Mutating a minibinder against CmpD

The target is the bicarbonate transport ATP-binding protein CmpD from Bacillales.

Target sequence: MRFERISMMYNSGRRIFENFSLELKAGRITCIMGASGTGKTTLLRLVAGLEQPIVGRIDRNESERIGMVFQEPRLLPHKTALENVLWTTELIATADTTRDAQSMLEEAGLGDALHFYPGQLSGGMRQRVALVRAFAFRPTLLLMDEPFQSLDAAARRSMHDLLLNLWRRDRPTVLLATHDCEEATTLGSRIVLLAGTPARIEFELETVDSACGPKYAASELVQLKQHIDGQTVRHKEETIR

Starting binder sequence: MSKLERELVEAIRTMLPALKEENVHDIARLIVKILAEDPSMERKIIQKLQILMINPDPDFSASDFEKLVS

Here is the predicted structure of the unmutated complex.
Amino acid sequence: MRFERISMMYNSGRRIFENFSLELKAGRITCIMGASGTGKTTLLRLVAGLEQPIVGRIDRNESERIGMVFQEPRLLPHKTALENVLWTTELIATADTTRDAQSMLEEAGLGDALHFYPGQLSGGMRQRVALVRAFAFRPTLLLMDEPFQSLDAAARRSMHDLLLNLWRRDRPTVLLATHDCEEATTLGSRIVLLAGTPARIEFELETVDSACGPKYAASELVQLKQHIDGQTVRHKEETIR
Amino acid sequence: MSKLERELVEAIRTMLPALKEENVHDIARLIVKILAEDPSMERKIIQKLQILMINPDPDFSASDFEKLVS
């Protein structure tokens, strides 16, 4: 998918994007970073087709299957973990569809909880079911808007491992919005840091995927952190004014 | 109200909790109508319900949903 010189405004009339271009490379996890209000969610909405650019175009494959991972699990309370996963795959479940869903839930450590209702699951277990549900849909493009923001560091790392394991099955294109540097460097083989109003690409990193996820050189991690810290200082100075 | 409509109301209410209750019911009825006319739309409707989870507007109406699936 490619964004070609797009322009977009908030309802206030402030420009979110002006002459903005970005390419989402197929089969990769791209993390979009930036301070609150830099247009990360607007970019996801544009990708999803919920909004149209005022100027420019989005070059997309019309056959894309778009899925979503959201911060809150939003499981159907009257359906089991397995039934929640199957709900998005089509109304007519097959033996093959059911085995695939069970296999994914087992990989998530939920093999003994397939028939539990959400009220019988821990918060971490509910989040794992929601993540499996998104992958069981078999998306070609998967969108995530700060999906693990509410988790502590240990729970977040556990969810990162699960995400990478599920992702490797089909290698869908992923666009993940986050403010967390560790999350971006753990998950994204491409990282794009947005800054300014209108938003622009201030910094970007790219690496190859490995069996253990993306690997960045120590100097690259330092550069990324310096750009993020510089944004935080500039943002605070602007807000104070 | 049909079994399918009740299931859709519960699913929409759960997935899109910010929506006003009247809009939940209107969207569910619209989906039932669309599927009665063209059952092959099911996959597209499920996809569109999922993407609406991205910063949903509480005032998102059945008219807005009809445009989204068109």

All structures and changes in binding described here are a computational model's predictions, not experimental observations.

1. Problem: In helix 3 of the starting binder, our first parent, Gln47 rests against the target's Arg65 and Ile66 and hydrogen-bonds to the Ile66 backbone. What happens with phenylalanine in place of Gln47? Solution: The calculation disfavors this candidate. No reliable bound arrangement emerges, so contacts cannot explain the result.

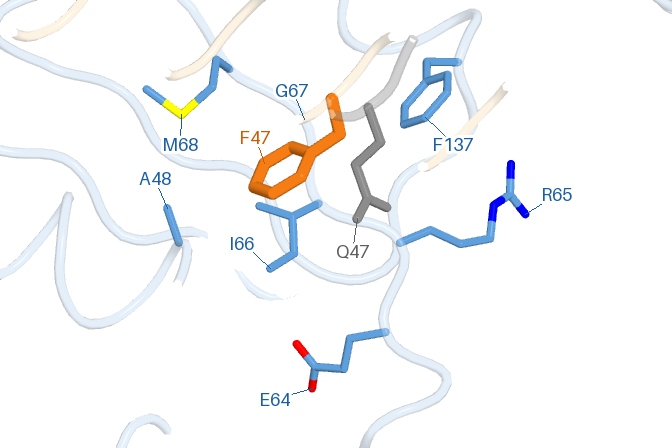
Phenylalanine (orange) in place of Gln47 (gray), with target residues in blue, including Arg65, Ile66 and Phe137. Only one of the repeated predictions is pictured each time, with dashes for its possible hydrogen bonds; the text goes by what most predictions agree on, which may be fewer bonds.

2. Problem: What about glutamate in place of Gln47, beside the same target residues? Solution: It is strongly favored and becomes the parent. Glu47 keeps the contacts and hydrogen bond and also reaches target Phe137. Glutamate has nearly glutamine's shape, and its negative charge probably suits the target's positive Arg65.

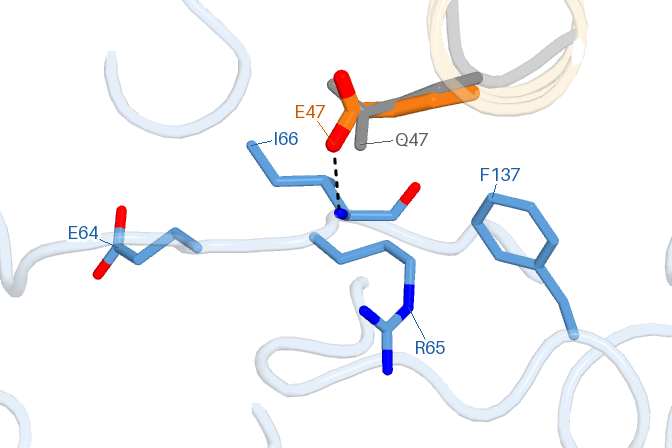
Glutamate in place of Gln47, with target Arg65, Ile66 and Phe137.

3. Problem: In binder helix 3, Arg43 touches target Phe137 and the similarly charged Arg65, while Leu52 grazes target Leu50. How does isoleucine in place of each fare? Solution: The pair is disfavored. Ile43 meets target Ile92 and Phe137, but binder Glu42 loses its hydrogen bond to the backbone of target Leu91. Such losses may outweigh any relief from repulsion, though neither mutation is tested alone.

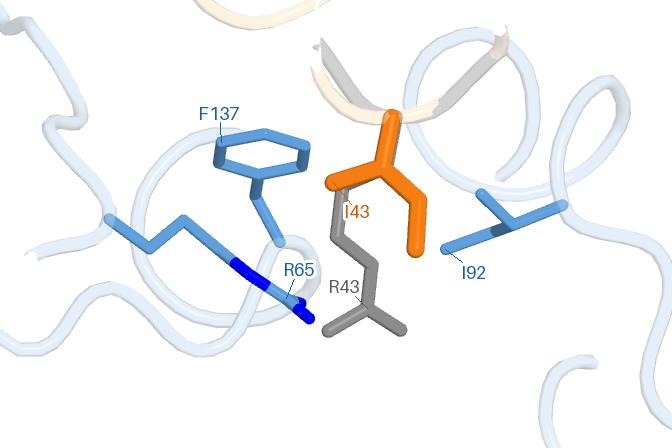
Isoleucine in place of Arg43, with target Arg65, Ile92 and Phe137.

4. Problem: Binder Glu47 contacts target Arg65, Ile66 and Phe137, and Pro56, in a binder loop, lies against target Arg45. What follows from tyrosine in place of Glu47 and glutamate in place of Pro56? Solution: The calculation strongly disfavors them. Tyr47 keeps the same partners, while Glu56 hardly reaches Arg45. Removing the negative charge beside Arg65 is one possible cause.

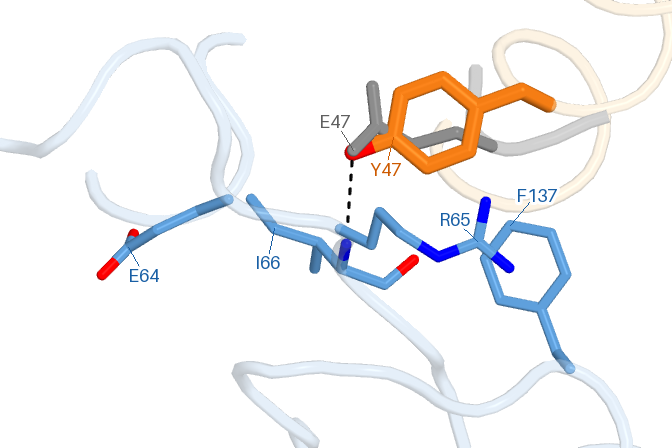
Tyrosine in place of Glu47, with target Arg65, Ile66 and Phe137.

5. Problem: Pro17, in a binder loop, leans on target Arg74. What does aspartate in place of Pro17 do? Solution: This candidate is heavily disfavored. The model cannot place it on the target with confidence, so a role for proline's rigidity in shaping the loop remains a guess.

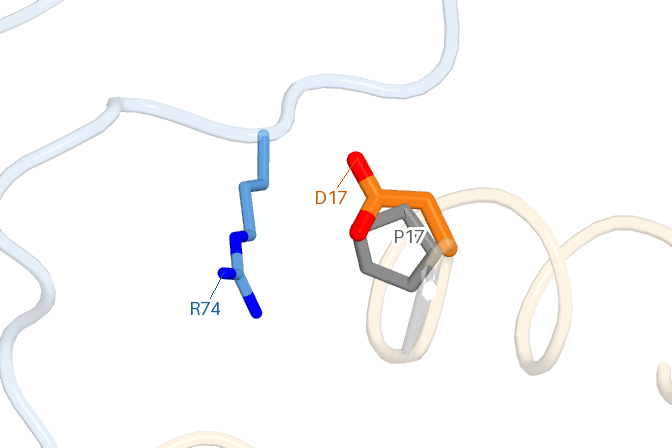
Aspartate in place of Pro17, with target Arg74.

6. Problem: Thr14, in binder helix 1, sits against target Arg74 and Leu76. How is glutamate in place of Thr14 received? Solution: It is disfavored by a wide margin. Glu14 touches target Arg74 and Pro77 but leaves Leu76, and binder Pro17 loses Arg74. No salt bridge appears, suggesting that compact fit matters more here than opposite charge.

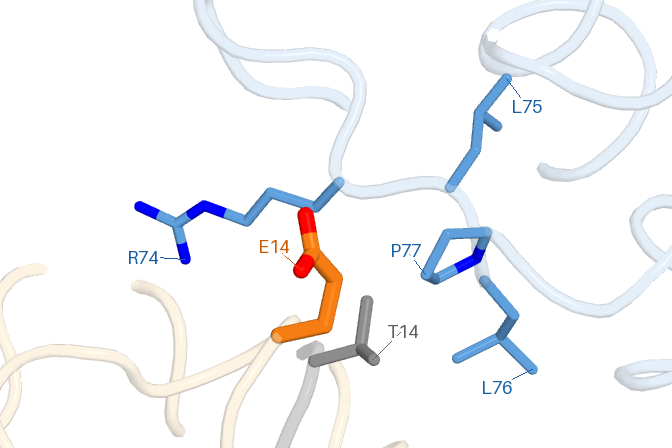
Glutamate in place of Thr14, with target Arg74, Leu76 and Pro77.

7. Problem: Ile54, ending binder helix 3, nestles among target Leu44, Arg45, Leu50, Met68 and Phe70, its backbone hydrogen-bonded to Arg45. The adjoining loop residue Asn55 skims target Leu50. What about leucine in place of Ile54 and glutamine in place of Asn55? Solution: The calculation favors the pair, and both join the parent. Leu54 keeps the hydrogen bond and every partner except Phe70, and Gln55 stays peripheral. Binder Glu42 gains contact with target Ile92 and a hydrogen bond to its backbone. Better overall seating may be the reason, but neither mutation can claim it alone.

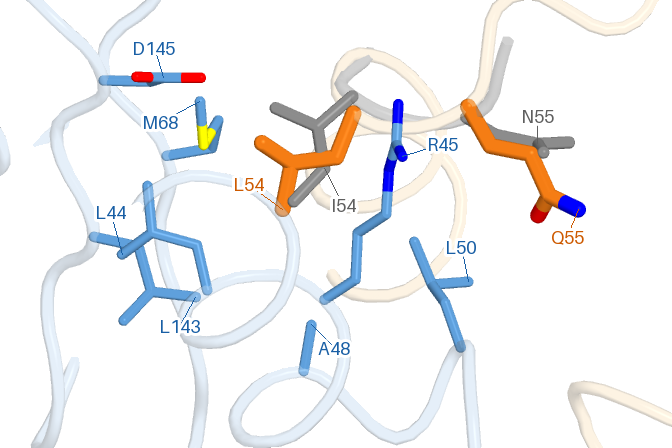
Leucine in place of Ile54 and glutamine in place of Asn55, with target Leu44, Arg45, Leu50 and Met68.

8. Problem: Met15, in binder helix 1, contacts target Trp87 and hydrogen-bonds through its backbone to target Arg74. What happens with alanine in place of Met15? Solution: It is strongly disfavored. Ala15 only brushes Arg74, and binder Thr14 and Pro17 lose their hold on that residue. Methionine's long side chain probably braces this whole patch.

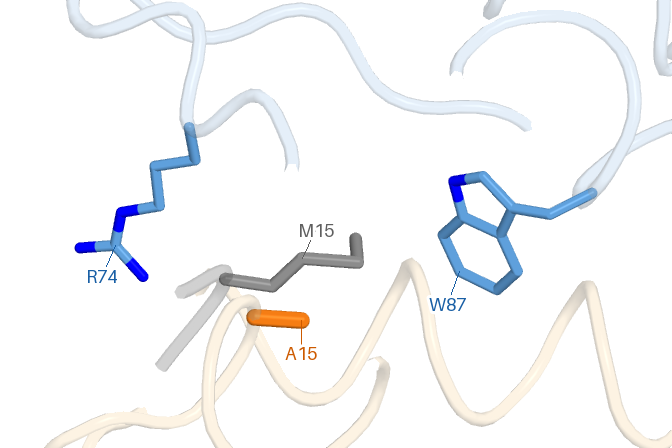
Alanine in place of Met15, with target Arg74 and Trp87.

9. Problem: Glu10, in binder helix 1, touches target His78. How does methionine in place of Glu10 compare? Solution: The calculation is about indifferent, and the parent stays. Met10 also touches His78, so this contact seems not to need a negative charge.

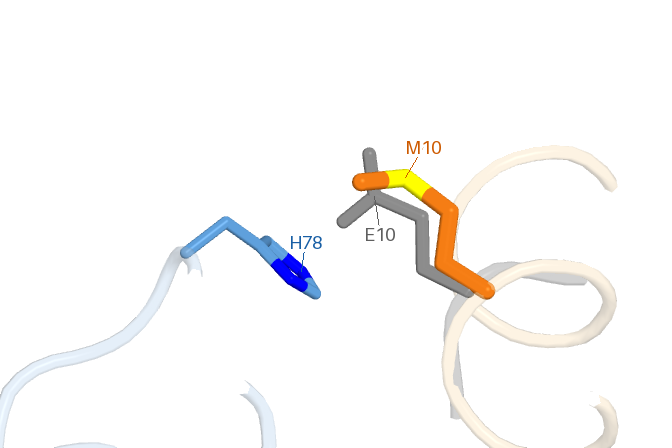
Methionine in place of Glu10, with target His78.

10. Problem: Binder Glu10 meets target His78, and its helix neighbor Ala11 meets target Leu76. What comes of lysine in place of Glu10 and glycine in place of Ala11? Solution: The combination is disfavored. Lys10 leaves His78, and both new residues make only glancing contact with the target. Lost packing, or glycine's tendency to loosen helices, could be responsible.

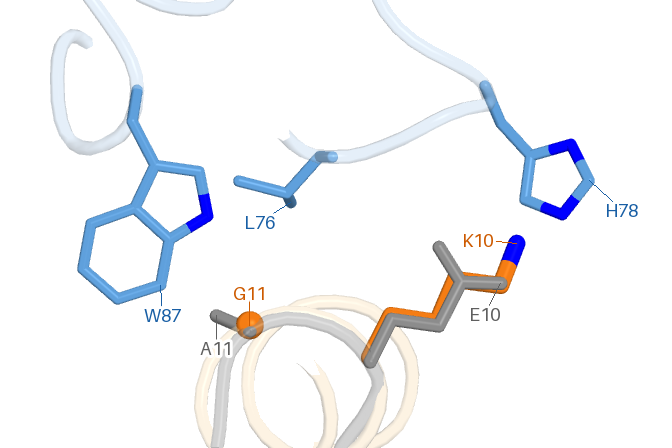
Lysine in place of Glu10 and glycine in place of Ala11, with target Leu76, His78 and Trp87.

11. Problem: Binder Leu54 lies among target Leu44, Arg45, Leu50 and Met68. What does alanine in place of Leu54 do? Solution: The calculation sharply disfavors it. Ala54 touches only target Phe70, and the backbone hydrogen bond to Arg45 disappears. A methyl group is probably too small for this largely hydrophobic pocket.

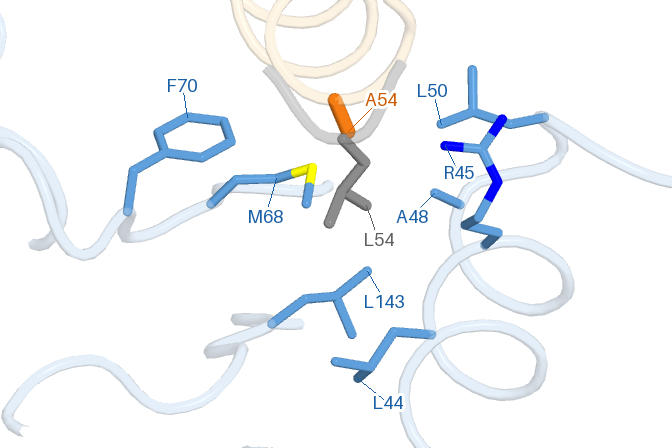
Alanine in place of Leu54, with target Leu44, Arg45, Met68 and Phe70.

12. Problem: Back in binder helix 1, Ala11 rests on target Leu76. How does isoleucine in place of Ala11 fare? Solution: It is favored by the calculation and carried forward. Ile11 holds Leu76 and adds target Trp87, while binder Glu10 gains Leu76 too. The larger nonpolar side chain likely fills space between the helix and this hydrophobic surface.

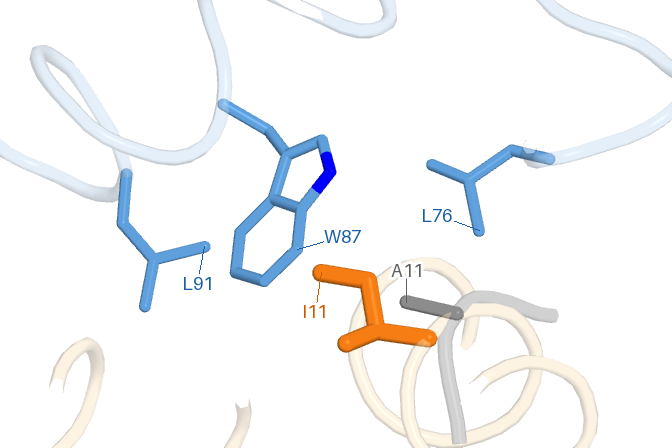
Isoleucine in place of Ala11, with target Leu76, Trp87 and Leu91.

13. Problem: In binder helix 3, Ile51 contacts target Ala48 and Leu50, and Met53 contacts target Met68, Phe70 and Arg74. What about tyrosine in place of Ile51 and tryptophan in place of Met53? Solution: Together they are strongly disfavored. Tyr51 trades Ala48 for target Ile66 and Met68, Trp53 loses Met68, and binder helix 1 sheds contacts with target Arg74, Leu76 and Ile92. One or both rings may be bulky enough to shift the binder.

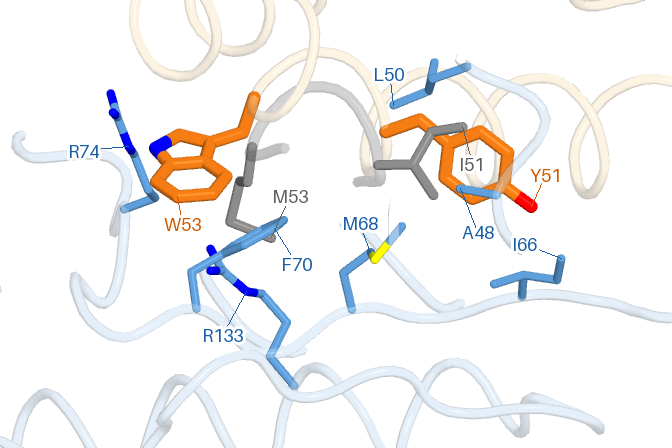
Tyrosine in place of Ile51 and tryptophan in place of Met53, with target Leu50, Ile66, Met68, Phe70 and Arg74.

14. Problem: Binder Thr14 now lies along target Arg74, Leu75 and Leu76, while Lys48, in binder helix 3, grazes target Ala48. What follows from leucine in place of Thr14 and tyrosine in place of Lys48? Solution: The calculation disfavors this candidate. Leu14 keeps the same partners, and Tyr48 finds no lasting one. Binder Leu35 loses target Ile92, and binder Glu42 its hydrogen bond to target Ala93, but contacts at the mutated positions offer little explanation.

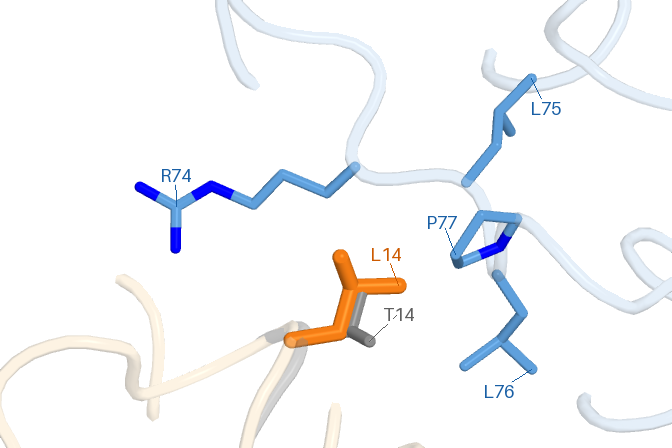
Leucine in place of Thr14, with target Arg74, Leu75 and Leu76.

15. Problem: The binder's loop residue Pro56 touches target Arg45. What does glutamate in place of Pro56 do alone? Solution: It is neither favored nor disfavored to any clear degree, so the parent stands. Glu56 scarcely meets Arg45, and other contacts hold. This points to Tyr47 as the liability in candidate 4, although the parent there is different.

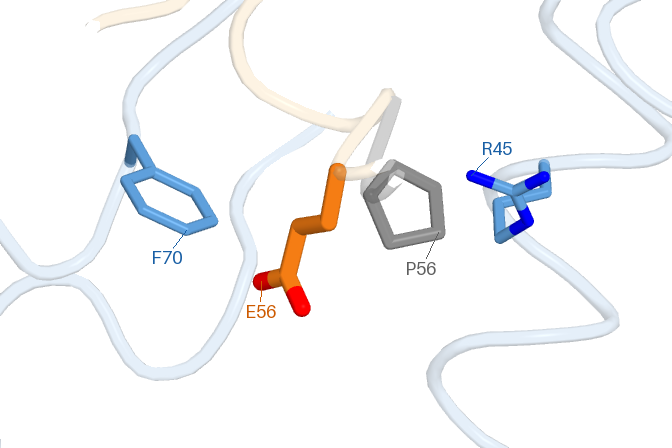
Glutamate in place of Pro56, with target Arg45 and Phe70.

16. Problem: In this parent, binder Leu54 contacts target Leu44, Arg45, Met68 and Asp145. How does lysine in place of Leu54 compare? Solution: It is strongly disfavored by the calculation. Lys54 abandons those partners for target Phe70 and forms no salt bridge with Asp145. Burying a positive charge among nonpolar residues and beside Arg45 is probably too costly.

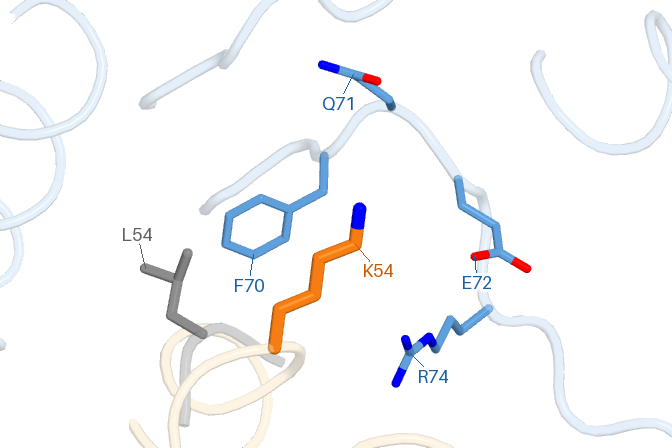
Lysine in place of Leu54, with the parent overlaid on the new pose and target Phe70, Gln71, Glu72 and Arg74 drawn.

The best design overall is candidate 12, which the calculation strongly favors over the start. It carries isoleucine in place of Ala11, glutamate in place of Gln47, leucine in place of Ile54 and glutamine in place of Asn55, and its interface is predicted with confidence.

Final binder sequence: MSKLERELVEIIRTMLPALKEENVHDIARLIVKILAEDPSMERKIIEKLQILMLQPDPDFSASDFEKLVS

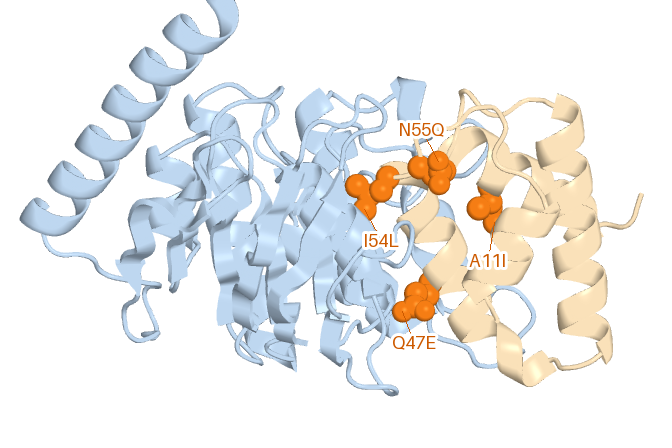
The final complex, with the target pale blue, the binder pale orange and side chains that differ from the start as orange spheres.

What does this target want from a binder? The predictions favor an interface carried by binder helices 1 and 3. On helix 1, they prefer a sizeable hydrophobic residue at 11 against target Leu76 and Trp87, compact threonine at 14, and a long nonpolar side chain at 15, followed by Pro17 beside target Arg74. On helix 3, they prefer glutamate at 47 beside target Arg65, and a branched aliphatic residue at 54 against target Leu44 and Met68. Binder Glu42 adds modelled hydrogen bonds to the target backbone from Leu91 to Ala93. Binder positions 10 and 56 allow some latitude, accepting methionine and glutamate respectively.

The predictions argue against alanine at binder positions 15 or 54, lysine at 54, aromatic rings at 47 or at 51 and 53 together, and acidic residues at 14 or 17, despite the nearby positive charge of target Arg74.